The target was a DUF5615 domain-containing protein from Rhizobium rhizogenes, or possibly one domain of it. Its binding site lay largely on loops, where exposed hydrophobic side chains sat among acidic ones.

Target sequence: MKLLVDECLSPQLAQRARDAGFGESSHVTWMNKAGWKDWELKGFILEGDWTFVTINSVDFRGPRSNPGSSGEYAGVDLHAGLICFNAPDGIRRDAQLEMLDAAIQIIEEHGGEIINMLIEVTLEDDGIEAQIFSLPPQELD

The starting binder was a nanobody: DVQLQASGGGSVQAGGSLRLSCVASQNLSNYWVLGWYRQVPGSQRERVALIGGDKTLYAGSVEGRFTISRDNAKNSIYLQMNNLKPEDSAVYYCRASLSSVYWGQGTQVTVSS

This is the structural model for those sequences.
Amino acid sequence: MKLLVDECLSPQLAQRARDAGFGESSHVTWMNKAGWKDWELKGFILEGDWTFVTINSVDFRGPRSNPGSSGEYAGVDLHAGLICFNAPDGIRRDAQLEMLDAAIQIIEEHGGEIINMLIEVTLEDDGIEAQIFSLPPQELD
Amino acid sequence: DVQLQASGGGSVQAGGSLRLSCVASQNLSNYWVLGWYRQVPGSQRERVALIGGDKTLYAGSVEGRFTISRDNAKNSIYLQMNNLKPEDSAVYYCRASLSSVYWGQGTQVTVSS
């Protein structure tokens, strides 16, 4: 598994992922994809089998109340996972690292892969919460 | 729980073909991600192929040689392996996932030079 970190997040997240055992992890700017439109980046993400880490959650996952109803991952049948960071007022770098660590812990609990899964990581006043969901959402049993 | 029974492994000469089968204990809708993984002793289990809806994904080392497919009428997942190489020798595991992940017991593939 390899993580691709969106350009608005710190490149230190890519190094943290490498140190955690995801040695091919990278950052959008290291891949010369800075400034790409979301639909262009989505094509690169899916073709490259990337697990994507973003703070632009609505653009990729759609509305939080109905993930996958819109956004770039709507209608995607197969992906290596999406990690969305959520906070009301942006995220300092040290908080980003803690949020990534929480996502990695969930990945490890899922056997080291999050195929067709969404991890929501939320920074709130009382700490960091992380949850995993199916994407596309599970509609059966 | 979903139970997966893998079969079809064996010994073949390099350049040969095998077809692996995996039978599920229940029908798996198109929302399920189905796949084949392989493991060589002393290494981590590695992804070989995935199928989800109409999309497939292959490891680069097998692309163009292996084909994953499903037959919903038989609750079955297949891996057609062509032009086999000695480095393809491994235990092959089928995988099915939706909210939880289920594994088959594995089937040995041995490719001789």

Residues are numbered sequentially along each chain, not by an antibody scheme. All structures and changes in binding described here came from computational prediction, and none was measured experimentally.

In the starting complex, the binder's Val33 (CDR1) and Leu50 (CDR2) covered the target's Leu78 and Ile115. From the framework, Arg47 formed salt bridges with the target's Asp49 and Glu113, and Tyr37 hydrogen-bonded to Glu113. Each variant was compared with the parent sequence, meaning the best design at that point.

The CDR3 variant S99L/S100K was predicted to diminish binding. Leu99, like the serine before it, only grazed the target around Met117 and Gln138, and position 100 still had no stable partner. These contacts did not explain the decline.

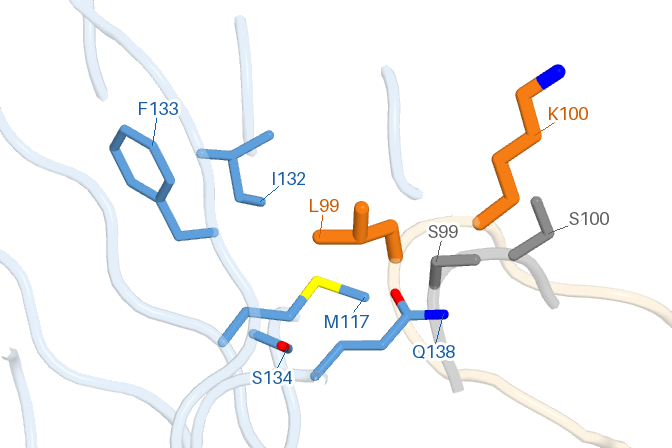
S99L/S100K near the target's Met117, Ser134 and Gln138, with old side chains gray, new ones orange and target residues blue. These views use one predicted model apiece and draw its polar contacts as dashes; the description keeps to bonds found in a majority of the models.

Y31D/L57K was predicted to be beneficial and became the parent sequence. In CDR2, Leu57 had rested against the target's Asp49, whereas Lys57 hydrogen-bonded to the backbone of Leu46 and Glu47 and packed on Leu78. Lysine plausibly suited this acidic edge, offering both a donor for carbonyls and an aliphatic stem. Asp31 in CDR1 added a light touch on the target's Gln138, and the two contributions could not be separated.

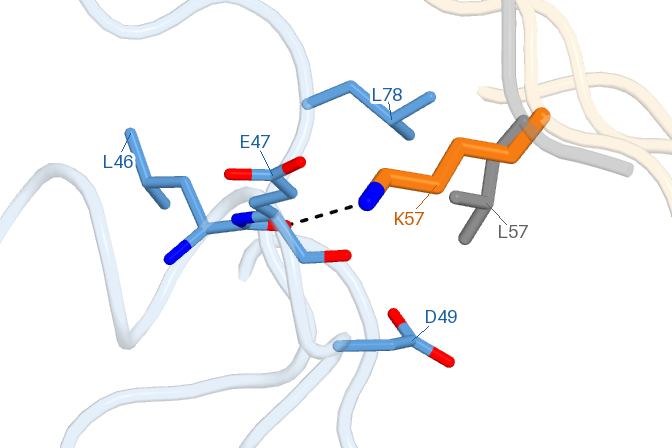
L57K with the target's Leu46, Glu47, Asp49 and Leu78.

With G52K/S100K, the modelled interaction got weaker. Gly52 in CDR2 had hardly reached the target, while Lys52 packed on its Asp77 and hydrogen-bonded to that residue's backbone. Lys100 brushed the target's Met117. The added contacts left the loss unexplained.

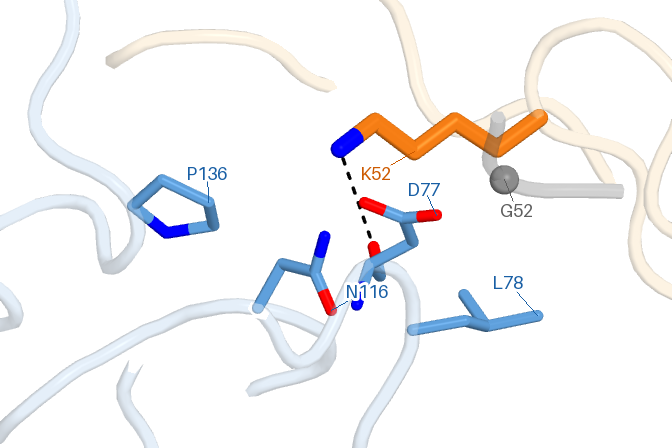
G52K beside the target's Asp77, Leu78 and Asn116.

R95L/L98S, in CDR3, gave a better predicted binder and was carried forward. Leu95 packed on the target's Ile115, which arginine had only skimmed, a good hydrophobic match. Ser98 gave up the leucine's contacts with the target's Ser134 and Gln138, and the nanobody shifted. Its Tyr37 and Arg47 lost their polar bonds to Glu113, but framework Gln44 gained hydrogen bonds to the target backbone at Met1, Gly23 and Glu24. The benefit may have come from this repositioning as a whole.

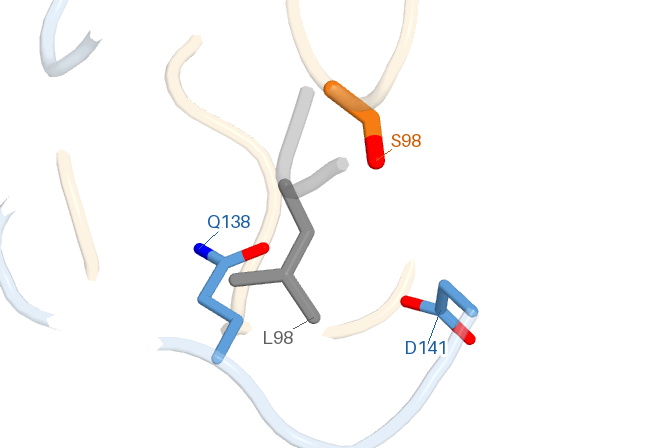
L98S with the target's Gln138 and Asp141.

L50M/K55Y/S99T was predicted to be strongly deleterious. Met50 still covered the target's Leu78 and Ile115, and Thr99 kept its backbone hydrogen bond to His110. Tyr55 in CDR2 added contacts but removed a positive charge beside the target's Asp77, and the binder's Val33 lost its packing on Leu78. Either loss could have contributed.

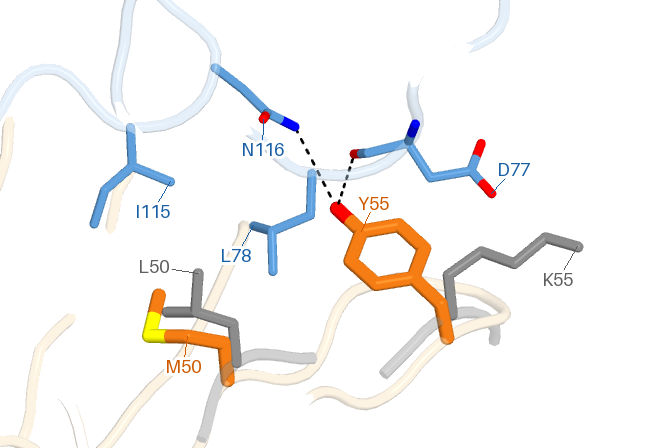
K55Y and L50M against the target's Asp77, Leu78 and Ile115.

T56L/S98D also yielded a much poorer predicted binder. Leu56 in CDR2 lost the threonine's faint contact with the target's Leu78. Asp98 lay loosely near Met117, Ser134 and Gln138 of the target, without a bonding partner. A carboxylate may have been unwelcome near so acidic a surface.

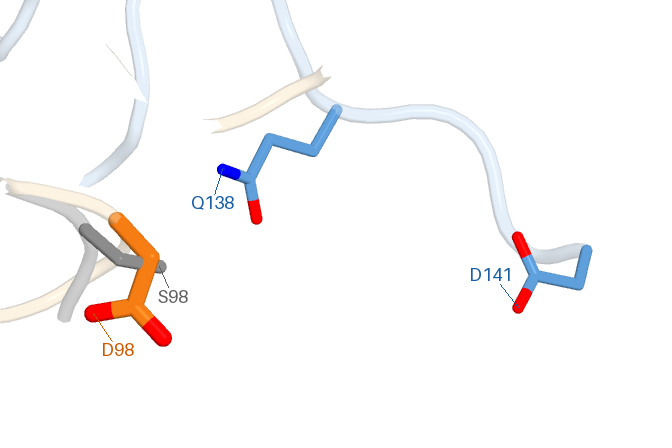
S98D near the target's Gln138 and Asp141.

L50M/S98N was predicted to diminish binding sharply. Met50 preserved the leucine's contacts, and Asn98 touched the target only lightly. The binder's Arg47 and Lys57 gained salt bridges to Glu113 and Asp49, respectively, but its Gln44 let go of Gly23 and Glu24. The salt bridges apparently did not compensate.

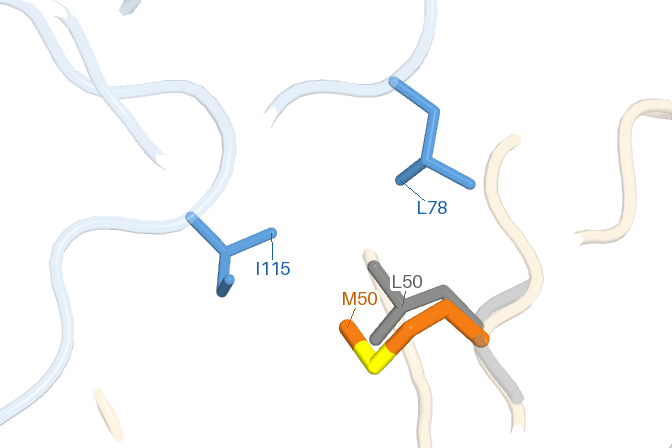
L50M over the target's Leu78 and Ile115.

L50D/V101I was predicted to be neutral, and the parent sequence stayed. Asp50 remained against the target's Leu78 and Ile115, an unlikely setting for a charge. In CDR3, Ile101 lost the valine's main-chain hydrogen bond with the target's His110 but packed on His110, Ile114, Ile115 and Met117. The pose moved and Gln44 changed backbone partners, so gains and losses may have cancelled.

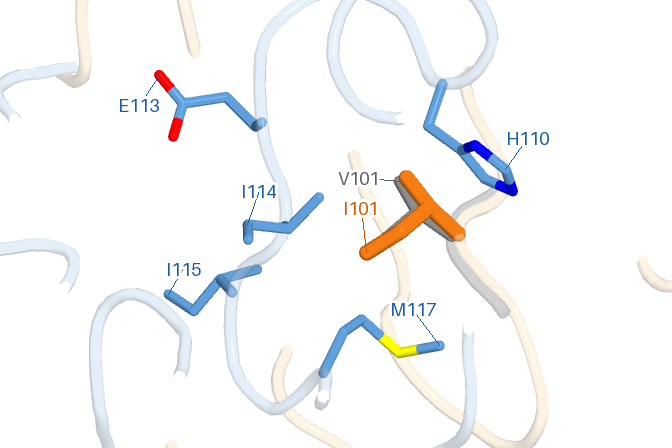
V101I among the target's His110, Ile114, Ile115 and Met117, with the old binder laid onto the new pose.

The modelled interaction became far weaker with S29N/L50M/G52E. Position 29 in CDR1 stayed clear of the target, and Met50 packed as before. Glu52 hydrogen-bonded to the target's Asn116 but brought negative charge near Asp77. L50M had now appeared repeatedly in large predicted losses, which made it suspect, although it was never tested alone.

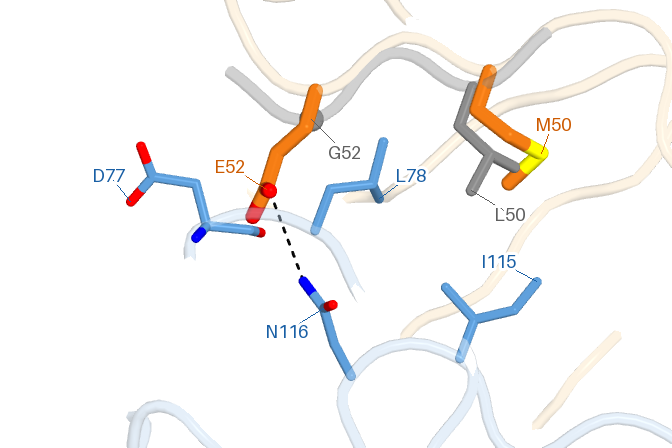
L50M and G52E with the target's Asp77, Leu78, Ile115 and Asn116.

For G52M/K57L/S97K, the prediction was strongly deleterious. Met52 packed on the target's Asp77 and Leu78, and Lys97 in CDR3 on Ile115 and Met117. However, Leu57 could not supply the lysine's hydrogen bond to the target's Leu46, and the binder's Ser99 and Val101 lost their backbone bonds to His110. Added packing seemed a poor exchange for these anchors.

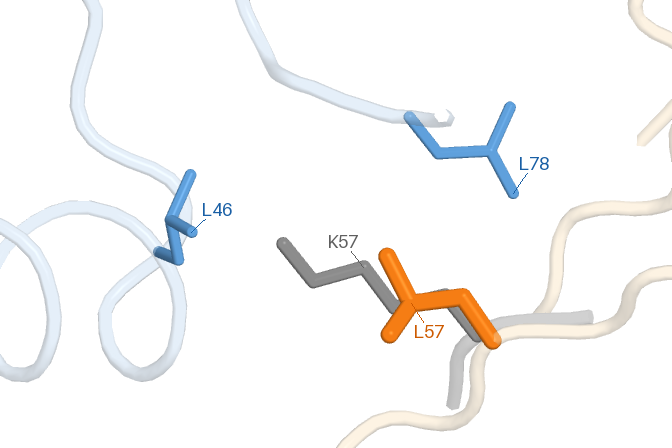
K57L beside the target's Leu46 and Leu78.

K55Q/L95S/V101P was a far poorer predicted binder. Gln55 gained a hydrogen bond to the target's Leu78 backbone, but Ser95 no longer reached Ile115. Pro101, which has no amide hydrogen to donate, lost the main-chain bond with the target's His110. The nanobody shifted, and its Gln44 bonds were lost as well.

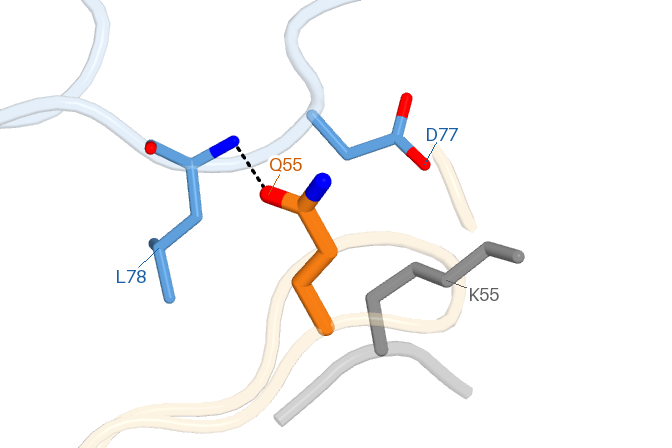
K55Q with the target's Asp77 and Leu78.

S97F/S99L greatly weakened the modelled interaction. Phe97 packed on the target's Glu113 and Ile115, while the binder's Leu95 lost its hold on Ile115, suggesting that the ring had displaced it. Leu99 lacked the serine's backbone bond to the target's His110.

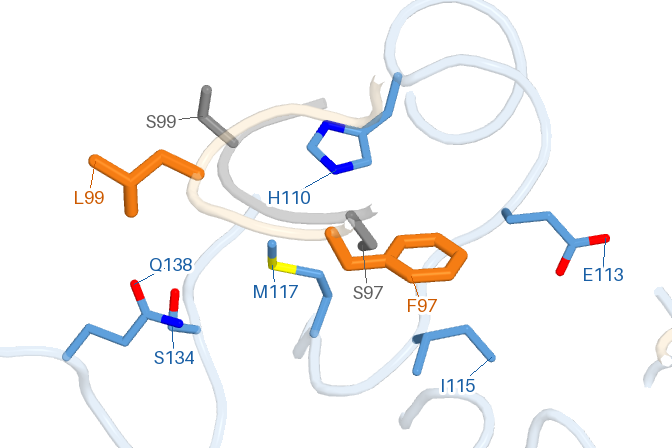
S99L and S97F near the target's His110, Glu113, Ile115 and Met117.

G52L/S98T/S100A was predicted to boost binding and became the new parent sequence. Leu52 packed on the target's Leu78 and Ala100 on His110, where both earlier residues had made only glancing contact. Thr98 stayed lightly against Met117, and the binder's Val33 regained Asn116. The gain probably reflected extra nonpolar contact with the existing anchors intact, though no replacement was isolated.

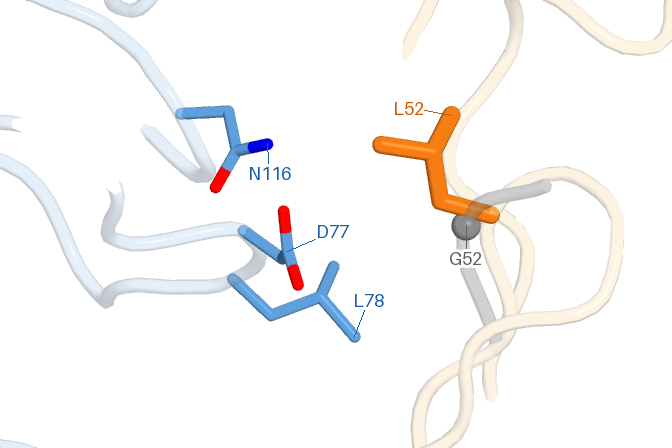
G52L next to the target's Asp77, Leu78 and Asn116.

D31N/A100R left predicted binding essentially unchanged and was not kept. Asn31 held the target's Gln138 through its own backbone, as aspartate had, so the charge seemed dispensable. Arg100 still packed on the target's His110 and added a hydrogen bond to the Glu109 backbone, without net benefit.

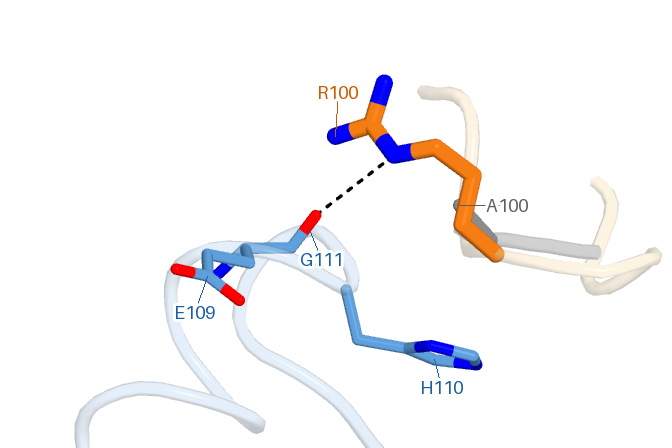
A100R with the target's Glu109, His110 and Gly111.

S97D/T98M was predicted to be deleterious. Asp97 traded light contact with the target's Ile115 and Met117 for a hydrogen bond to His110, and Met98 gained nothing over threonine. The cost of desolvating a carboxylate may have outweighed the new bond.

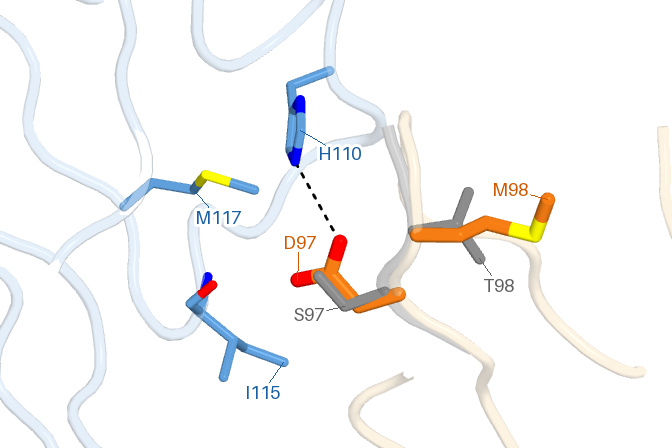
S97D/T98M near the target's His110, Ile115 and Met117.

With D31N/S99E/A100K, the modelled interaction held about level, and the parent sequence was retained. Asn31 and Glu99 lost backbone bonds to the target's Gln138 and His110, respectively, while Lys100 packed on His110 as alanine had. Neither bond therefore appeared essential.

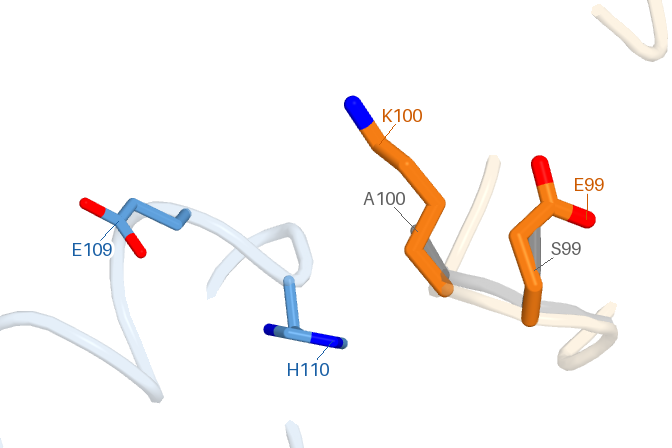
A100K and S99E beside the target's Glu109 and His110.

The conservative pair L95I/V101I gave a poorer predicted binder. Ile101 kept the valine's contacts, but Ile95 only skimmed the target's Ile115. Branching closer to the backbone probably left isoleucine less able than leucine to reach this surface.

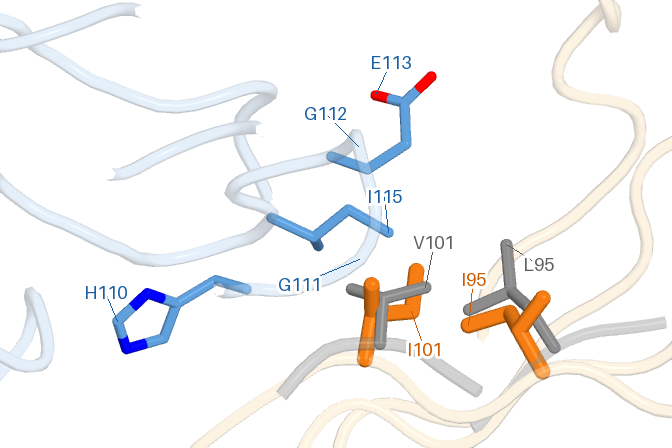
V101I and L95I with the target's His110, Gly111, Glu113 and Ile115.

S97N/T98D/V101L was predicted to diminish binding. Asn97 hydrogen-bonded to the target's His110 and Ile115 backbone, Leu101 kept its main-chain bond, and Asp98 made no stable contact. Meanwhile, the binder's Ser99 and Ala100 lost their hold on His110, suggesting that the new bonds came at the expense of the loop's fit.

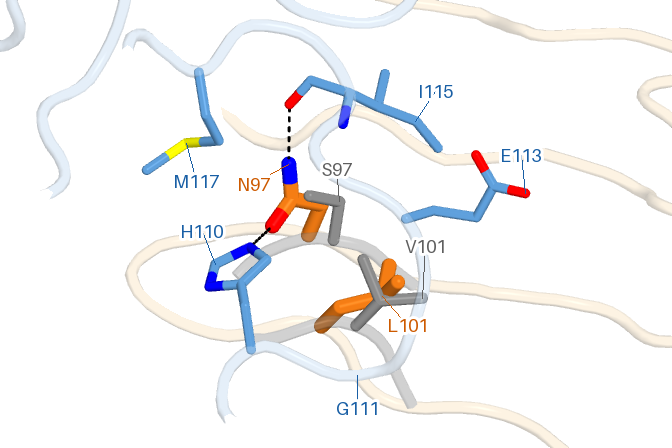
V101L and S97N with the target's His110, Gly111, Glu113 and Ile115.

The best design overall thus carried Y31D/G52L/L57K/R95L/L98T/S100A. It was a far better predicted binder than the starting nanobody, with a confidently modelled interface.

Final sequence: DVQLQASGGGSVQAGGSLRLSCVASQNLSNDWVLGWYRQVPGSQRERVALILGDKTKYAGSVEGRFTISRDNAKNSIYLQMNNLKPEDSAVYYCLASTSAVYWGQGTQVTVSS

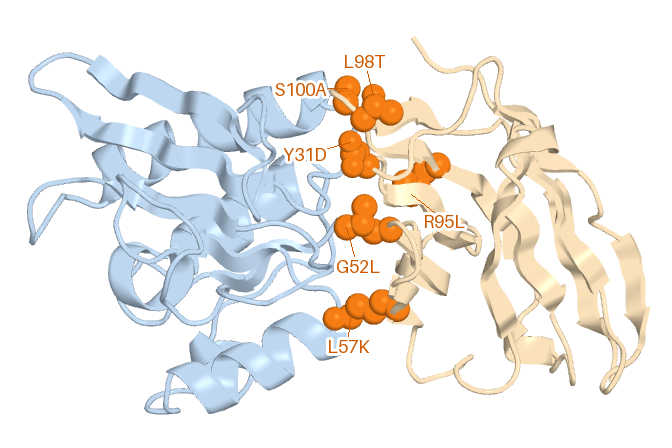
The final complex, with the target pale blue, the binder pale orange and side chains that differ from the start as orange spheres.

The predictions favored a hydrophobic cover over the target's Leu78 and Ile115, supplied by the binder's Val33, Leu50, Leu52 and Leu95. Around it, they favored positive residues along the acidic rim: Arg47 at the target's Asp49, Lys55 at Asp77 and Lys57 at the Leu46 backbone. Further anchoring came from the binder's Gln44, bonded to the target backbone at Met1, Gly23 and Glu24, and from Val101 and framework Trp103, bonded to the main chain at His110 and Gly111.

In CDR3, the predictions preferred serine at 97 and a small hydroxyl side chain at 98, while 100 accepted alanine or a long basic residue. Since replacements always came in groups, the warnings are inferences: methionine at 50, charge at 52, loss of lysine at 55 or 57, loss of leucine at 95, larger residues at 97, aspartate at 98, leucine at 99 and proline at 101 all accompanied weaker predicted binding. New hydrogen bonds and salt bridges seldom paid off in the models when they displaced existing contacts.